# Minibinder variants against murein DD-endopeptidase MepH

The target is murein DD-endopeptidase MepH from an unclassified Streptomyces.

Target sequence: MWGGGSTTGPTKGGYDCSGLMLYAVYQGARVTLPRTSQQMRHSGTRVPRSQIRPGDLIVINNDGNWGHVGLYIGDNTMVHAPRPGKTVETTSTSGYWKRYDWDVRRVL

Starting binder: SLAERARRRIYLGVARVILAFIRDDYADLRRRLAALGGDSAEIKEAIRRNEEIRRKLLREMRETEDLLAQ

Backbone model:
């Protein structure tokens, strides 16, 4: 059941990548993000990739349609929900994900 | 600056939510490993990764807290 997550918790039995961001940013900062990663790449202020800092969103063009998003937490690391029904994982931003185009968004 | 301090406090709020998810995932992984009698290399690796993630996040949060204390 991909597509889960809301400002108040999981839906459809879990979180997808953008649903996790929506929940975490609302609960932690009272900022309401749009629901999809495609919409999130138009939120906040665009930041050059070289100026990324903890709290910035990384929207990733992994599938030709900007289908993934994570939260940068510093030290070349982002937090994301990597697949349906799976909770938070961290991953290196200098490994696999570096191969794709990024749209870095400062929403905090 | 005042703006930078406010941003750091907001980041900490979001980080605390993420940390709670990481802790819940850890507990689930431990339960799953115990259910298999400790016999899963895949789950053991996920636990190691989860522990590394938690340490990194806590370090970043502490550094942010130290900057706020200055």
């Amino acid at each position: 059941m991909w597509g889960g997550g809301s400002t108040t918790g999981p839906t459809k039995g879990g979180y997808d990548c953008s649903g996790l961001m929506l929940y975490a940013v609302y609960q932690g900062a009272r900022v309401t993000l749009p629901r999809t990663s495609q919409q999130m790449r138009h939120s906040g202020t665009r930041v050059p990739r070289s100026q990324i800092r903890p709290g910035d969103l990384i929207v990733i063009n992994n599938d030709g349609n900007w289908g993934h998003v994570g939260l940068y937490i510093g030290d070349n690391t982002m937090v994301h929900a990597p697949r349906p029904g799976k909770t938070v994982e961290t991953t290196s931003t200098s490994g696999y994900w570096k191969r794709y185009d990024w749209d870095v968004r400062r929403v905090l | 600056s005042l703006a930078e301090r406010a941003r750091r406090r907001i980041y900490l709020g979001v980080a605390r939510v993420i940390l709670a998810f990481i802790r819940d995932d850890y507990a689930d992984l431990r339960r799953r490993l115990a259910a298999l009698g400790g016999d899963s290399a895949e789950i053991k690796e996920a636990i190691r990764r989860n522990e590394e993630i938690r340490r990194k996040l806590l370090r970043e949060m502490r550094e942010t807290e130290d900057l706020l204390a200055q």

All structures and outcomes here are computed predictions, with no experiment to confirm them.

Round 1. L57M replaces a leucine on the binder's second helix that only grazes target I73. Predicted affinity is essentially unchanged, and the starting design remains the incumbent. Methionine rests more fully against I73, while binder D25 loses contact with target T87, so the two effects may cancel.

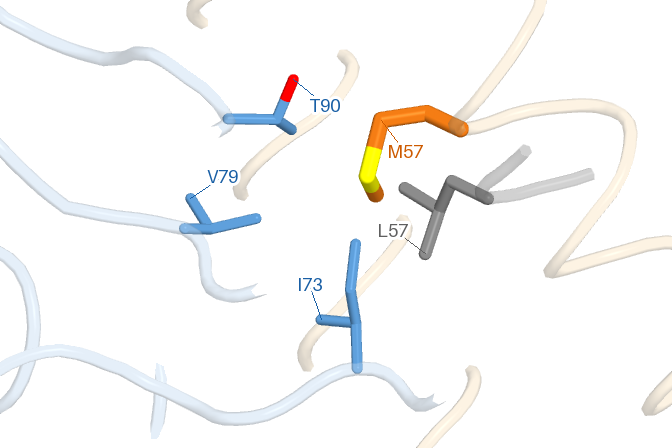
L57M beside target I73, V79 and T90, with the old side chain gray, the new one orange and target residues blue. Dashes in these pictures mark polar contacts in a single prediction; the discussion ignores those that don't recur across predictions.

Round 2. V14Q changes a first-helix valine that nestles against target A24, V25 and G28. The variant is predicted to bind more weakly and is dropped. Glutamine cannot be placed reliably, but a longer, polar side chain probably fits poorly against these small, nonpolar residues.

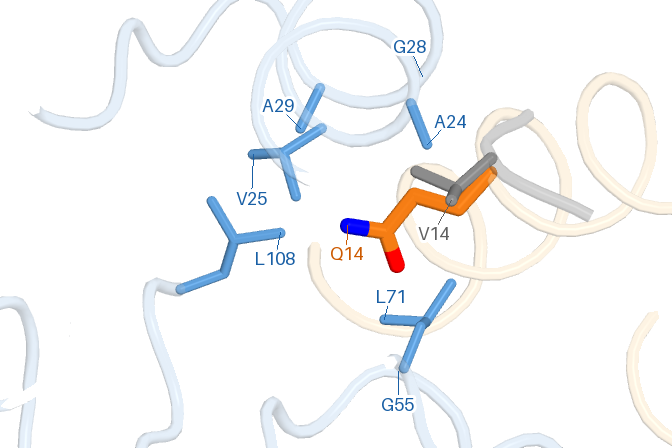
V14Q with target A24, V25, G28 and their neighbours.

Round 3. I22R puts arginine in place of a first-helix isoleucine that leans on target V88. Predicted affinity falls sharply, so I22 stays. The modelled arrangement is too uncertain to assign new contacts. A likely cost is pressing a charged group against a hydrophobic surface, where it would have to shed water.

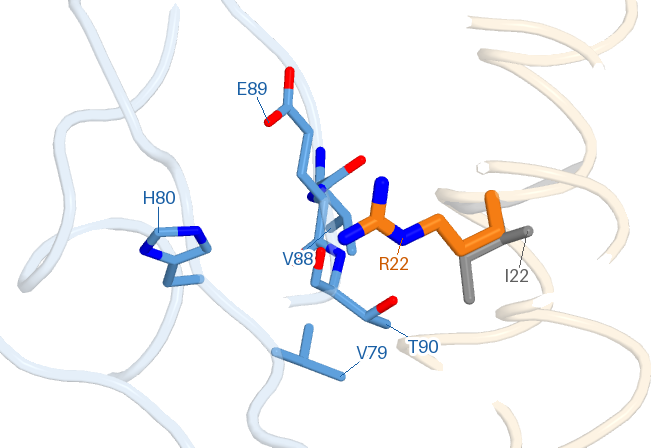
I22R, laid onto the earlier design's pose, near target V79, H80 and V88.

Round 4. V17I+I53L alters both helices: V17 touches target Y23, A24 and Q27, and I53 touches target E89 and T90. Predicted binding holds steady, and the incumbent stands. Each new residue keeps the same partners, which suggests that both sites accept a conservative hydrophobic exchange.

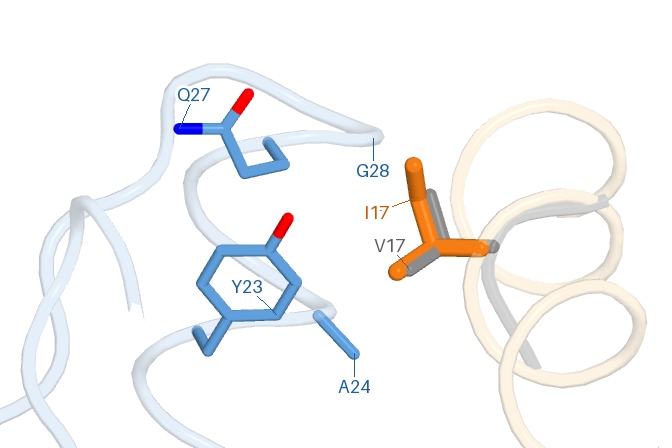
V17I with target Y23, A24, Q27 and G28.

Round 5. R32V+R49K replaces an arginine on each helix, neither in lasting contact with the target. The pair leaves predicted affinity about where it was and is not kept. Valine and lysine find no stable partner either, which probably explains the indifference.

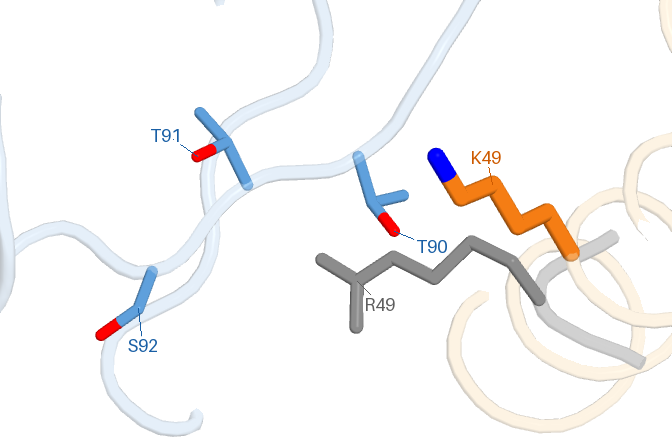
R49K near target T90, T91 and S92.

Round 6. I10R exchanges a first-helix isoleucine lying against target A29 and L108. This design is predicted to bind more tightly and becomes the incumbent. Arginine keeps both contacts and adds a hydrogen bond to the L108 backbone. The bond need not be the cause: a side chain without isoleucine's branch next to the backbone may simply sit better in the helix while covering the same patch.

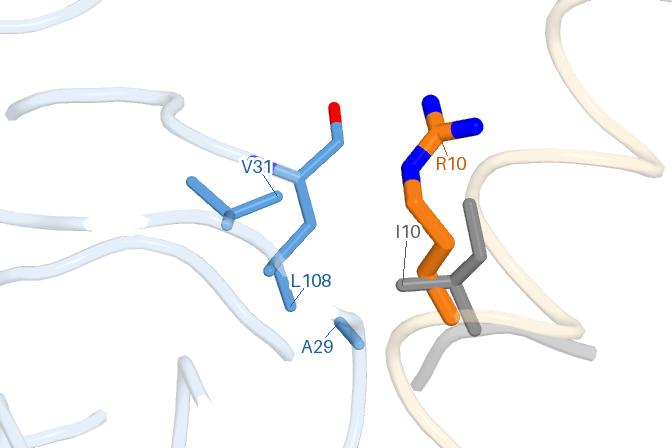
I10R with target A29, V31 and L108.

Round 7. E4R reverses the charge of a first-helix glutamate that forms a salt bridge with target R53. There is no appreciable shift in predicted affinity, and E4 is retained. The arginine has no steady partner, and binder R10 loses its hydrogen bond to target L108. Neither polar link seems to carry much weight.

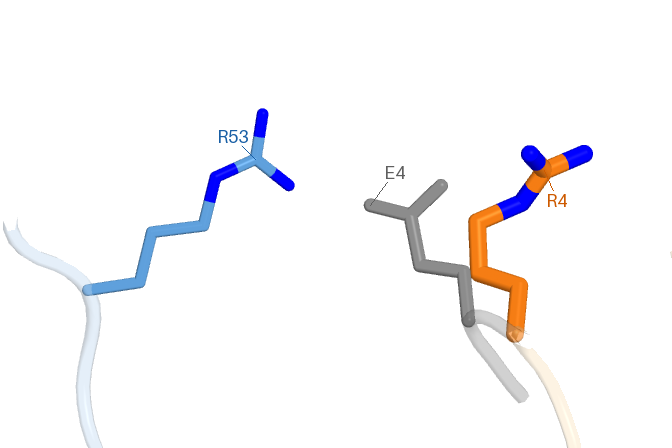
E4R beside target R53.

Round 8. F21I substitutes isoleucine for a first-helix phenylalanine set among target Y15, L20, Y23 and V88. Predicted affinity rises markedly, and the variant takes over as incumbent. Isoleucine keeps all those partners but L20. Elsewhere, binder K56 pairs with target D75 and touches T77, binder E60 leaves target P54 and nears the like-charged D75, and binder R10 loses its backbone hydrogen bond. The smaller side chain may let the helices settle better, though the contacts do not fully explain so large a gain.

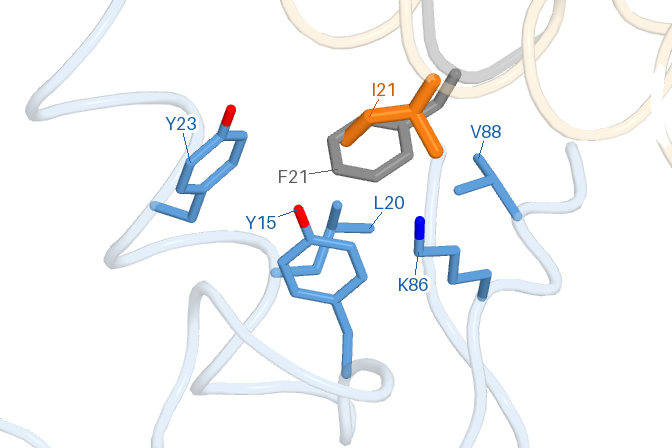
F21I among target Y15, L20, Y23 and V88.

Round 9. Y11S removes a first-helix aromatic ring that covers target P54 and G55. Weaker binding is predicted, so the tyrosine stays. Serine hydrogen-bonds to the P54 backbone, and binder I18 and E60 reach target L20 and G74 respectively, but binder K56 loses its salt bridge to target D75. The new contacts apparently cannot replace the broad face of the ring.

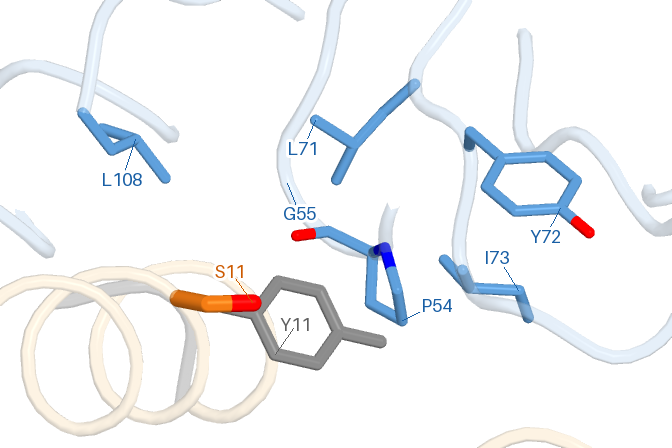
Y11S with target P54, G55, I73 and nearby residues.

Round 10. I53A+E60S shortens two second-helix residues: I53 contacts target E89, while E60 touches target I73 and lies near the negatively charged D75. Predicted affinity rises, and both substitutions pass into the incumbent. Alanine meets E89 and T90, and serine keeps the I73 contact while hydrogen-bonding to its backbone. Binder D25 gains target T87 and a hydrogen bond to the V88 backbone, and binder K56 trades target D75 and T77 for T90. Relief of charge repulsion and a closer fit are both plausible, but neither substitution can be credited alone.

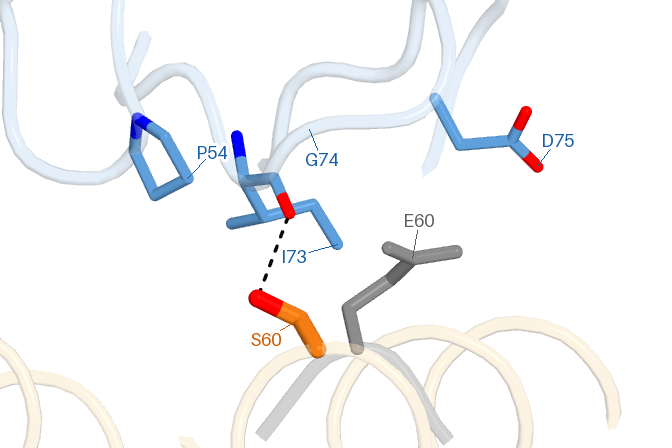
E60S with target P54, I73, G74 and D75.

Round 11. V14R acts on the valine now surrounded by target A24, V25, G28 and L108. The design is predicted to bind more weakly and is set aside. Arginine gives up A24 and reaches target G55, hydrogen-bonding to its backbone, while binder R10 comes off target A29. Together with V14Q, this points to a snug nonpolar site that is ill suited to long polar side chains.

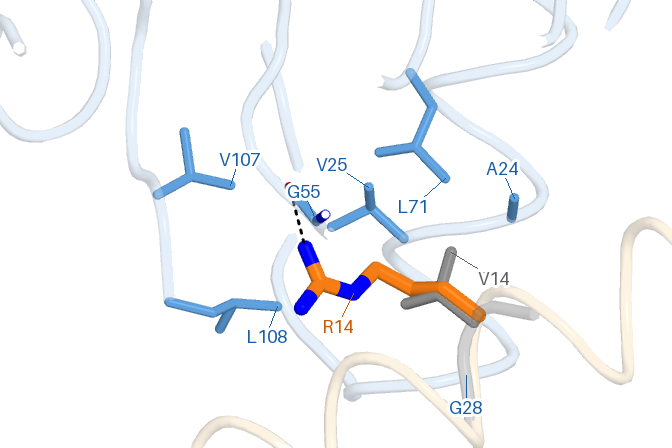
V14R among target A24, V25, G28, G55 and L108.

Round 12. A20S adds a hydroxyl to a first-helix alanine with no regular target partner. Predicted binding is much the same, so the incumbent stays. Serine also remains out of contact. Binder R7 comes to touch target R106, where the added packing may be offset by the like charges.

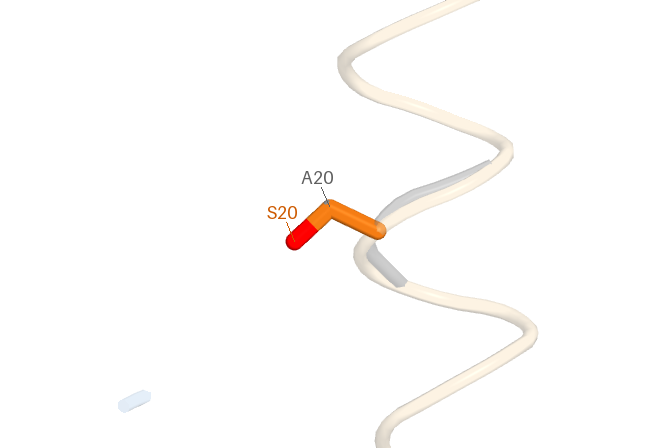
A20S, with no target residue close enough to be drawn.

Round 13. D25E+R54E lengthens a first-helix aspartate, which touches target T87 and hydrogen-bonds to the V88 backbone, and reverses a second-helix charge that has no stable target contact. Predicted affinity hardly moves, and neither is adopted. E25 preserves the aspartate's interactions and also rests on V88, while E54 stays unengaged.

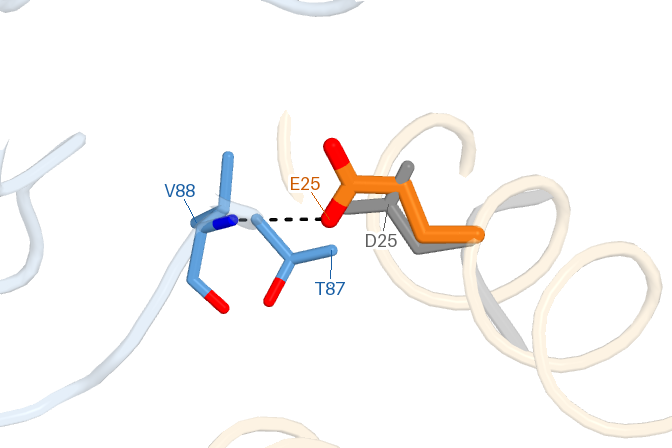
D25E beside target T87 and V88.

Round 14. D25E comes alone this time, at the same aspartate next to target T87 and V88. The prediction is again level with the incumbent, which keeps D25. Glutamate makes the same contacts as in the previous round, so that result is unlikely to conceal opposing effects of the two substitutions.

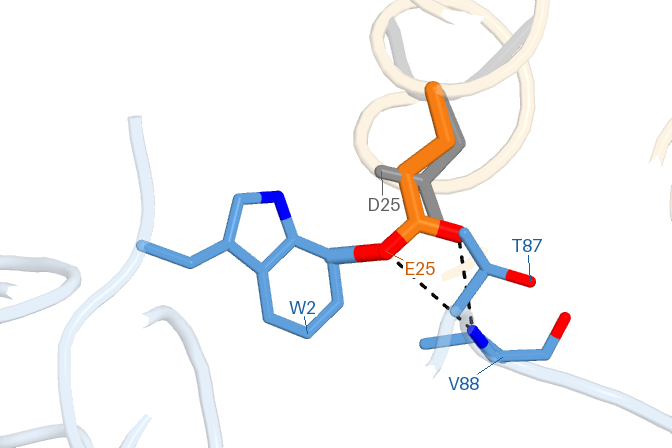
D25E with target W2, T87 and V88.

Round 15. R10L swaps the arginine resting on target A29 and L108 for leucine. The variant is predicted to bind about as tightly, and R10 is carried on. Leucine holds both contacts, and binder R7 now touches target R53. Position 10 therefore seems not to need a charge; what leucine and arginine share, unlike the original isoleucine, is a helix-friendly shape with no branch next to the backbone.

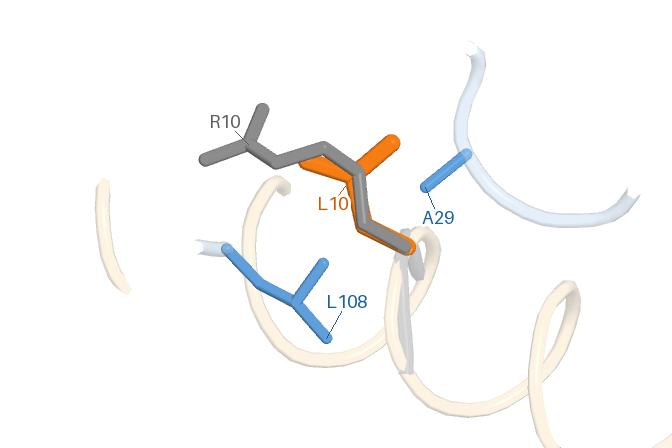
R10L beside target A29 and L108.

Round 16. V17Y places an aromatic ring where valine meets target Y23, A24 and Q27. Predicted affinity stays flat, leaving the incumbent in place. Tyrosine retains those partners and extends to target G28, so the site appears to have room for bulk without rewarding it.

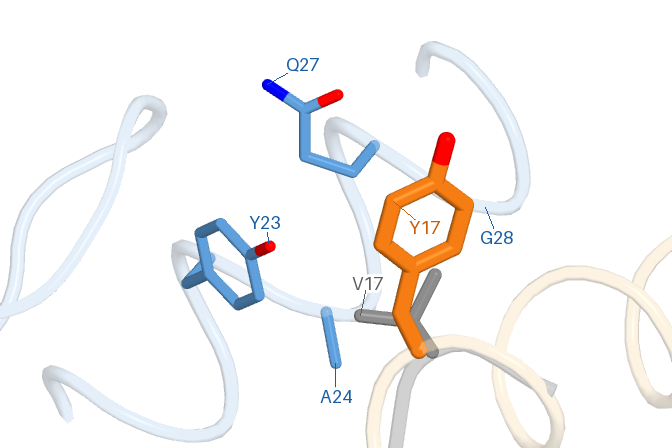
V17Y with target Y23, A24, Q27 and G28.

Round 17. L36A trims a first-helix leucine that makes no consistent contact with the target. Little changes in predicted binding, and L36 remains. Alanine is likewise away from the interface. Binder R49 comes near the similarly charged target K86, at no evident cost.

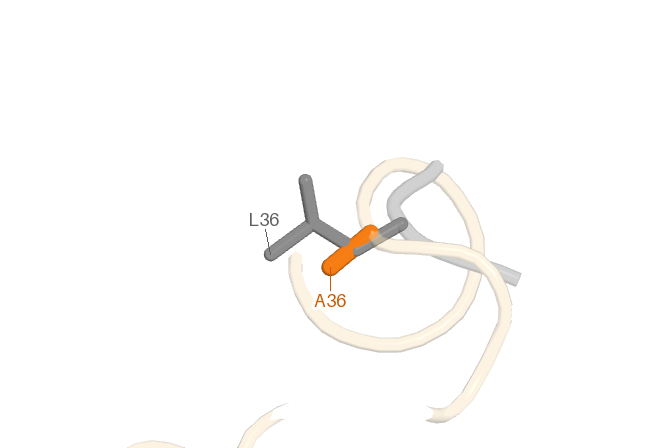
L36A, with no target residue near enough to be shown.

Round 18. D25Y+E52S replaces the aspartate that engages target T87 and the V88 backbone, along with a second-helix glutamate that just brushes target T90. Predicted affinity is comparable, and the pair is not taken up. Tyrosine keeps T87 but lacks the hydrogen bond, and serine still only skims T90. That bond looks dispensable, at least in this combination.

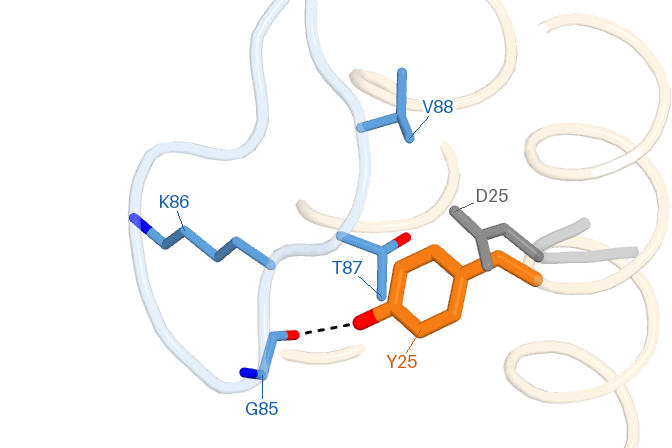
D25Y with target G85, K86, T87 and V88.

Round 19. I18M changes a first-helix isoleucine seated on target A24 and V79. Predicted binding is about equal, so I18 is kept. Methionine additionally reaches target L20, M21 and L71. The wider contact brings no clear gain, perhaps because a flexible side chain costs more to hold still.

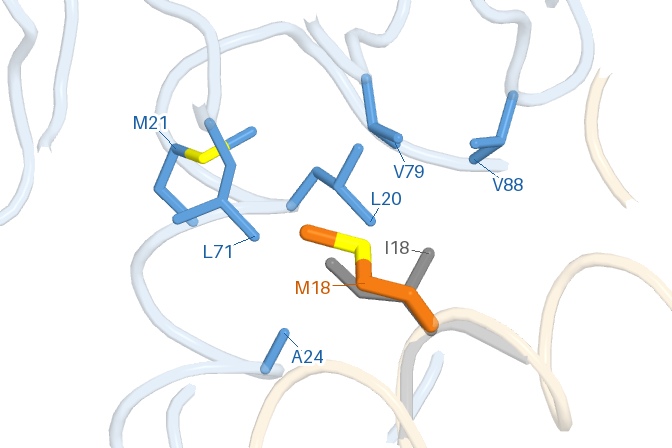
I18M among target L20, M21, A24, L71 and V79.

The best design overall is the incumbent from round 10, carrying I10R+F21I+I53A+E60S. It is predicted to bind much more tightly than the start, and its interface is modelled with confidence.

Final binder: SLAERARRRRYLGVARVILAIIRDDYADLRRRLAALGGDSAEIKEAIRRNEEARRKLLRSMRETEDLLAQ

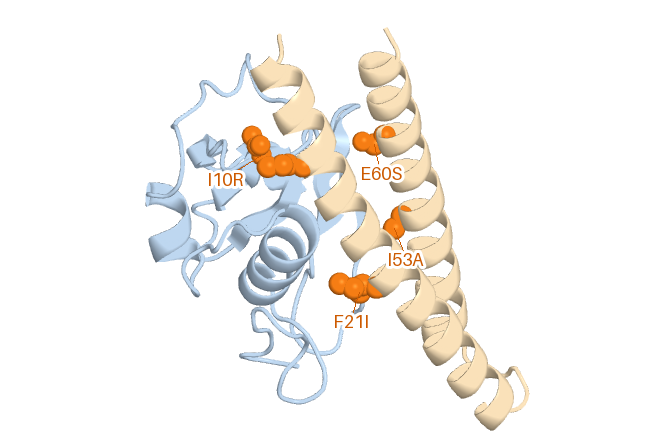
The final complex, with the target pale blue, the binder pale orange and side chains that differ from the start as orange spheres.

Against MepH, the predictions favor a largely hydrophobic face on the binder's first helix. Its clearest preferences are isoleucine over phenylalanine at 21, against target Y15 and Y23; a nonpolar residue at 22, against target V88; a compact valine at 14, against target A24, V25 and G28; and a broad side chain such as tyrosine at 11, over target P54 and G55. Position 10 takes arginine or leucine against target A29 and L108, while 17, 18 and 25 tolerate the alternatives tried.

On the second helix, the predictions favor alanine at 53 together with serine at 60, a pairing that bonds to the backbone of target I73 and removes a negative charge near target D75. They disfavor long polar or charged side chains at 14, arginine at 22 and shrinking 11 to serine. An extra contact or hydrogen bond does not by itself ensure higher predicted affinity, and the substitutions tried away from the interface make little difference.